Nanobody mutations against a DksA/TraR zinc finger protein

A lone isoleucine, set beside an arginine on a helix, stood out in a site rich in charged and polar side chains. It belonged to the target, a zinc finger DksA/TraR C4-type domain-containing protein from the Patescibacteria group.

Target sequence: METDKFKIKLEEEKARIESALSDIGERDPRNTENWDIKADDTSEVTFHDEVADRFEEMDERKATEFSLETELRAINDALTAIESGRYGQCQVCQKEIELDRLEANPSARTCKEHLDS

The starting binder was a nanobody of 126 residues: EVQLVESGGGLVQAGGSLRLFCAASGFPVIVGSMAWLRQAPGKRREWVADIDILKKTNYADSVKDRFTISRDNAKNTVSLQMNSLKPEDTAIYFCARGGGLFAPGYDDPDSVYDYWGQGTQVTVSS

Modelled complex:
């Protein structure tokens, strides 16, 4: 299998994910300034809606971080598989993953028959 | 297990509005790319809109500025607000989950989307 195009896509996606993880960790202190969640602003006024919005945002942030980290691991595994000449094998049945599936998702680890395996 | 169930379809007059909902179970809607696609009678299924893990949205040219995709973490749903509806919007609308975190920009839906709902009918009368 010619893997050069998949390696390029995987490295681009890796960079996007690493940038997104960095942004989540540094998420705009200037926008946080508008909502100033630093605890000691001596503010006695915190609306319940603002607190609820913060909890929802934190919950989404955790889910987003987990998914990005999981995909980053899958990308690194795929890059390792390219280097070792094992790229494109379904981890369940050992058959070749469909080419169109790899073109859409180069970090895919299963063929279409084993999506949830 | 993983399940996507669309609702909110119906009959509406041209120029009207309709909001579709996709209820997901077995996974959180915010952890990947989610999409709406549609299939008119006798046509191939076509992509309508998607939203990726970073909340970036994309729309087909035919629906741009009229449709809005969104998601709700608390209800674990994805929605499609459809305004200024036209008869050519008549189709079965499907909710789908992509295999990757970001929108793939691909025309062949069978290769891009791993899970599909059963669809909800939208009919726009003249």
């Amino acid at each position: 299998m010619e893997t050069d195009k998949f390696k390029i896509k995987l490295e681009e996606e890796k960079a996007r994910i690493e940038s997104a993880l960095s942004d989540i960790g540094e998420r705009d202190p200037r926008n946080t300034e508008n909502w100033d969640i630093k605890a000691d602003d001596t503010s006695e006024v915190t609306f319940h809606d603002e607190v609820a919005d913060r909890f929802e945002e934190m919950d989404e942030r955790k889910a987003t971080e987990f998914s990005l980290e999981t995909e980053l691991r899958a990308i690194n595994d795929a890059l390792t598989a390219i280097e070792s000449g094992r790229y494109g094998q379904c981890q369940v049945c050992q058959k070749e993953i469909e080419l169109d599936r790899l073109e859409a998702n180069p970090s895919a680890r299963t063929c279409k028959e084993h999506l949830d395996s | 297990e993983v399940q996507l169930v669309e609702s909110g379809g119906g009959l509406v007059q041209a120029g009207g509005s309709l909001r579709l909902f996709c209820a997901a179970s077995g996974f959180p809607v915010i952890v990947g790319s989610m999409a709406w696609l549609r299939q008119a009678p006798g046509k191939r299924r076509e992509w309508v809109a998607d939203i990726d893990i970073l909340k970036k949205t994309n729309y087909a040219d035919s629906v741009k500025d009229r449709f809005t995709i969104s998601r709700d973490n608390a209800k674990n749903t994805v929605s499609l607000q459809m305004n200024s509806l036209k008869p050519e919007d008549t189709a079965i609308y499907f909710c789908a989950r992509g295999g990757g975190l970001f929108a793939p920009g691909y025309d062949d839906p069978d290769s891009v989307y791993d899970y599909w709902g059963q669809g909800t009918q939208v009919t726009v009368s003249s």

All structures, and all gains or losses in binding, were computed rather than measured. Each variant was made from the best design so far, called the parent. Residues were numbered sequentially along each chain, without an antibody scheme.

1. Of the parent and the variant carrying F102W and D110Y, the better predicted binder was the parent. In the binder's CDR3 loop, Phe102 had rested against target Glu13, Arg16 and Ile17, while Asp110 had no stable partner. The variant could not be placed reliably on the target, so its contacts were unknown. Tryptophan may have been too bulky for that helical patch, but its effect could not be separated from that of D110Y.

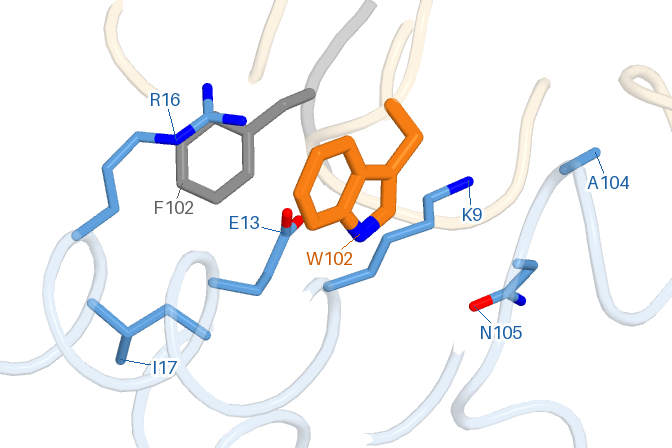
F102W overlaid on the parent's pose near target Glu13, Arg16 and Ile17, with the old side chain gray, the new one orange and target residues blue. Here and below, any dashes link polar atoms that lie close in one sampled model; a bond that most other predictions lack is treated as absent in the text.

2. Applied together, I30R, F102E, S111N and D114W were predicted to be detrimental to binding. In the parent, binder Ile30 had touched target Glu60, binder Ser111 had touched target Asp100, and binder Asp114 had formed a salt bridge with target Arg101. No dependable model of the new complex emerged. Removing that bridging charge and replacing the Phe102 ring with an acid near target Glu13 were both plausible costs.

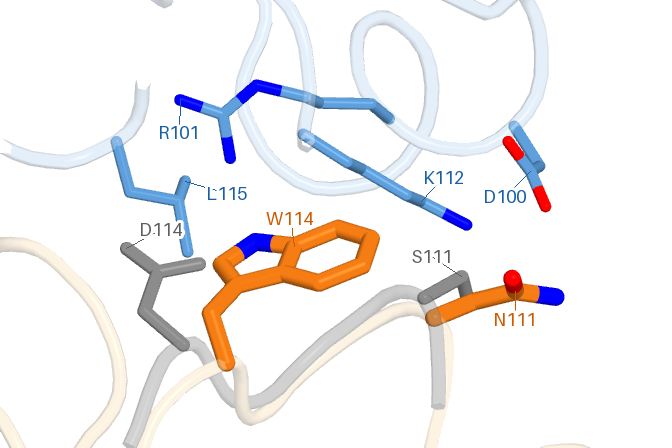
D114W and S111N overlaid on the parent's pose, with target Asp100, Arg101, Lys112 and Leu115.

3. For the variant with G100F and F102R, binding was expected to be weaker than the parent's. Binder Gly100 had only grazed target Asn105, and the variant's position on the target was uncertain. A ring in place of glycine could have crowded or stiffened CDR3, and an arginine at binder position 102 could have been repelled by target Arg16.

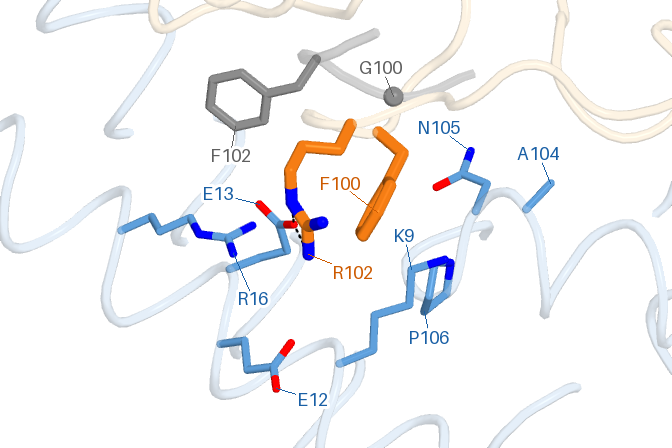
F102R and G100F, with target Glu13, Arg16, Ala104 and Asn105.

4. With L54I, G100A, L101Q and F102Y, predicted affinity worsened. Binder Leu54 had met target Ala20, and binder Leu101 had lain across target Ser67, Leu68 and Glu71. The new contacts could not be assigned. Glutamine and tyrosine both brought polar groups to a hydrophobic stretch of CDR3, which may have made it costlier to bury, although no single mutation could be blamed.

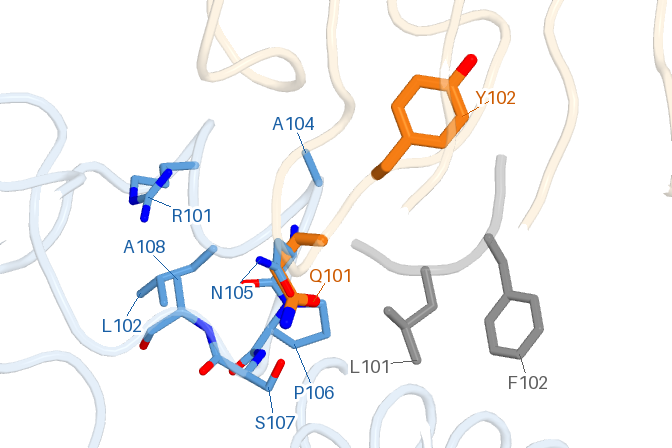
L101Q and F102Y overlaid on the parent's pose, with target Arg101, Leu102, Ala104 and Asn105.

5. Between the parent and the variant with I53D and D114G, the prediction favored the parent. Binder Ile53, in CDR2, had leaned on target Thr64 and Leu68, while binder Asp114 had engaged target Arg101 and Leu115. The variant had no trustworthy bound structure. Either mutation could have hurt, since aspartate is a poor neighbor for leucine and glycine has no side chain to form a salt bridge. The starting design remained the parent.

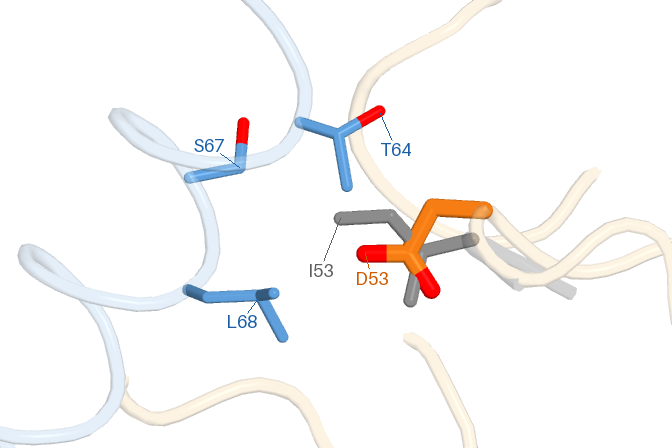
I53D overlaid on the parent's pose, with target Thr64, Ser67 and Leu68.

6. In CDR1, I30F and V31L were together predicted to benefit binding. Binder Phe30 kept the isoleucine's contact with target Glu60 and also reached Ala63. Binder Leu31 stayed on target Ala63 but gave up the valine's contact with Ser67. Larger hydrophobic side chains probably covered the helix better around this small alanine. Both mutations were carried forward.

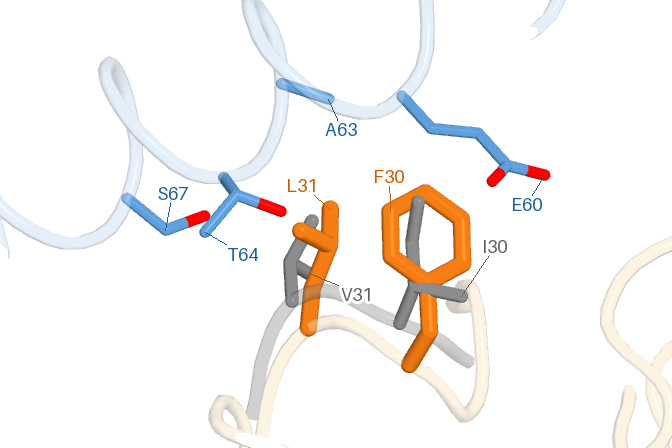
V31L and I30F, with target Glu60, Ala63, Thr64 and Ser67.

7. The S111N variant was expected to bind more strongly than its parent. Binder Ser111 had simply rested against target Asp100. Asparagine kept that contact and added hydrogen bonds to target Asp100 and Lys112, along with a backbone hydrogen bond to the lysine. Its longer amide side chain, both donor and acceptor, apparently suited this mixed-charge patch. S111N was kept, and its earlier appearance in variant 2 showed how a useful mutation could be hidden in an unfavorable group.

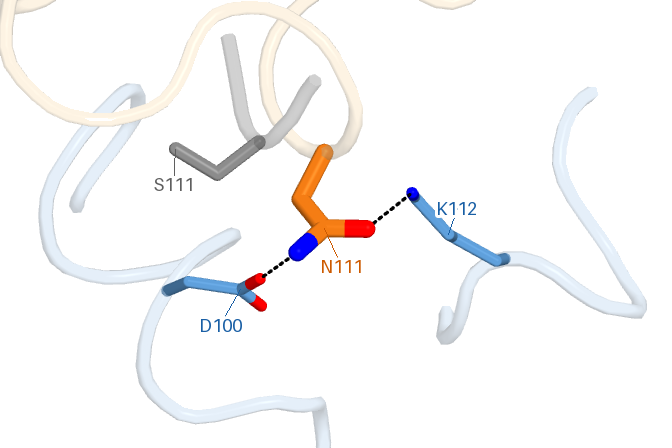
S111N, with target Asp100 and Lys112.

8. With P109S, predicted affinity improved greatly. Binder Pro109 had made no lasting contact, whereas serine sat against target Asp100 and hydrogen-bonded to it. Nearby, binder Asp110 gained a backbone hydrogen bond to target Lys112, while binder Asn111 lost a hydrogen bond to that lysine and reached target Glu98. Binder Leu31 also picked up target Thr64. Besides supplying a hydroxyl, the mutation may have let CDR3 settle by lifting proline's backbone constraint. This variant became the parent.

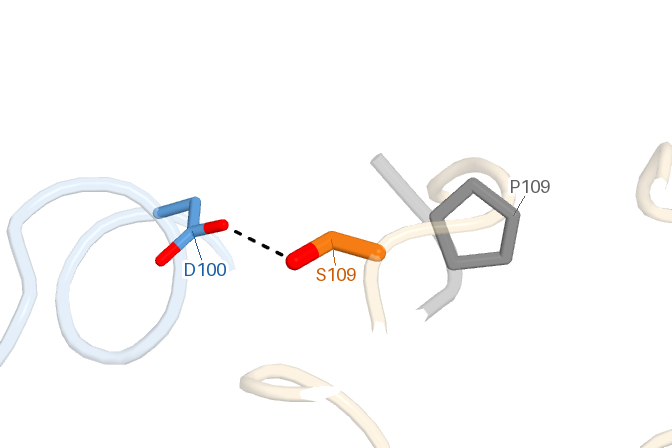
P109S beside target Asp100, with the earlier binder overlaid on the variant's pose.

9. Of the parent and the V112A variant, neither was clearly the better predicted binder. Binder Val112 had pressed against target Ala104, which alanine only brushed. Binder Asn111 meanwhile traded a backbone hydrogen bond to target Arg101 for packing against it. The valine contact seemed either minor or readily compensated, and the parent was retained.

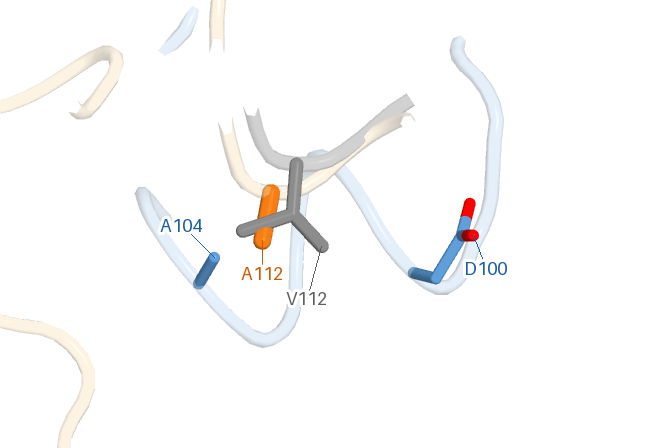
V112A, with target Asp100 and Ala104.

10. As a set, P28K, L101V, A103S and Y106G were predicted to be beneficial. Binder Val101 kept the leucine's contact with target Glu71 but lost Ser67 and Leu68. Removing binder Tyr106 gave up a hydrogen bond to target Glu103 and contact with target Ala104, which the new binder Ser103 only skimmed. Binder position 28 had no regular partner before or after, while binder Leu31 gained a backbone hydrogen bond to target Ser67. These changes, mostly losses, did not explain the improvement. All four mutations were carried forward.

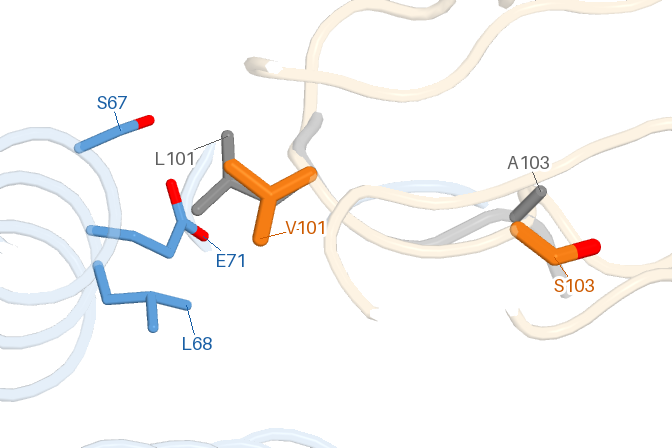
L101V and A103S, with target Ser67, Leu68 and Glu71.

11. For the variant with F30A and I53Q, binding was expected to be far weaker than the parent's. Binder Ala30 lost the ring's hold on target Glu60 and Ala63. Binder Gln53 hydrogen-bonded to target Ser67 but gave up the isoleucine's packing against Thr64 and Leu68, and binder Leu31 lost its backbone bond to that serine. A new polar contact was apparently poor compensation for stripping hydrophobic cover from this helix. Neither mutation was kept.

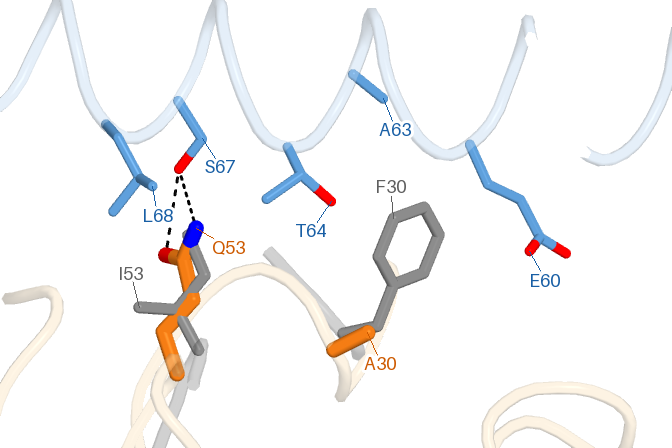
I53Q and F30A, with target Glu60, Ala63, Thr64, Ser67 and Leu68.

12. With D52Y, P104Y, D114L and Y115F, predicted affinity fell sharply. In the parent, binder Asp52 and Asp114 had formed salt bridges with target Arg16 and Arg101, respectively. Binder Tyr115 had lain against target Leu115, and binder Pro104 had scarcely reached target Ala104. The variant could not be positioned with any certainty. Losing both acids was a reasonable explanation, though the other mutations may have contributed.

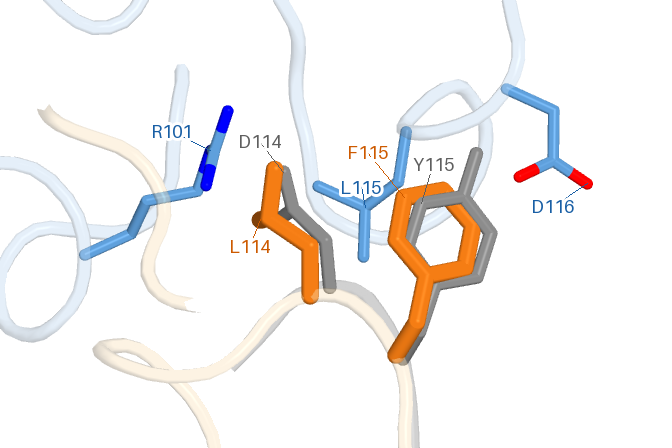
D114L and Y115F, with target Arg101, Leu115 and Asp116.

13. Of the parent and the variant carrying K56S, F102H, D110Y and N111Q, the parent was by far the better predicted binder. Binder Lys56 had been marginal, but Asp110 and Asn111 had supported hydrogen bonds to target Asp100, Arg101 and Lys112. The variant's binding geometry was unresolved. The longer glutamine may have disturbed that network, and histidine may have been too polar to replace binder Phe102 against target Ile17.

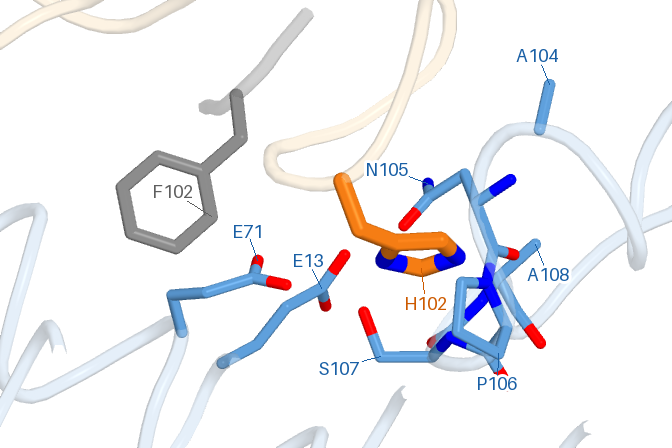
F102H overlaid on the parent's pose, with target Glu13, Glu71, Ala104 and Asn105.

14. On its own, L54F was predicted to be detrimental. Binder Phe54 touched target Ala20 and Leu68 just as leucine had, so the contact partners did not account for the loss. A rigid, flat ring perhaps fitted between them less well than a branched chain. Leucine stayed.

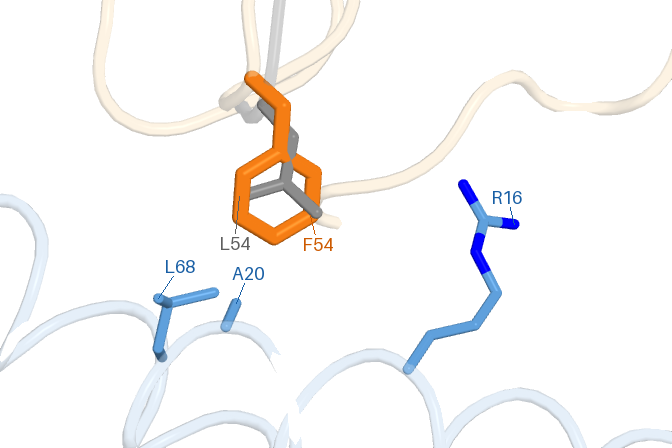
L54F, with target Arg16, Ala20 and Leu68.

15. The D114W variant was expected to bind far more weakly than the parent. Binder Trp114 still lay against target Arg101 and Leu115, but the aspartate's salt bridge to the arginine was gone. Because the mutation stood alone, it suggested that charge pairing mattered more here than bulk, consistent with variants 2, 5 and 12, which also lacked this acid. The parent was retained.

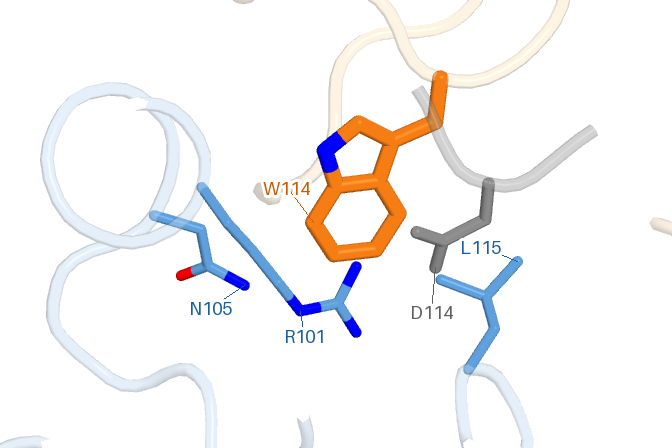
D114W, with target Arg101, Asn105 and Leu115.

The best design overall was variant 10, which carried P28K, I30F, V31L, L101V, A103S, Y106G, P109S and S111N. It was predicted to bind far better than the starting nanobody, and its interface was modelled with confidence.

Final sequence: EVQLVESGGGLVQAGGSLRLFCAASGFKVFLGSMAWLRQAPGKRREWVADIDILKKTNYADSVKDRFTISRDNAKNTVSLQMNSLKPEDTAIYFCARGGGVFSPGGDDSDNVYDYWGQGTQVTVSS

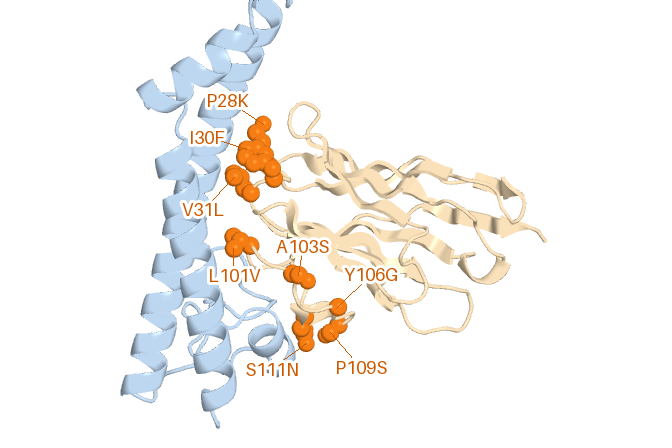
The final complex, with the target pale blue, the binder pale orange and side chains that differ from the start as orange spheres.

Along the target helix from Glu60 to Glu71, the predictions favored hydrophobic cover: the larger pair Phe30 and Leu31 in the binder's CDR1, aliphatic Ile53 and Leu54 in CDR2, and a valine, which sufficed, at position 101. Around target Asp100 they favored compact hydrogen-bonding side chains, with binder Ser109 and Asn111 each supported by a single mutation. They also favored acids opposite the target's arginines, clearly for binder Asp114 against Arg101 and more tentatively for binder Asp52 against Arg16.

Phenylalanine appeared the safest choice at binder position 102, against target Glu13, Arg16 and Ile17, since every variant that replaced it fared worse, although none changed it alone. The predictions argued against removing the binder's acid at 114, putting a ring at 54, or trading the packing at 30 and 53 together for small or polar side chains.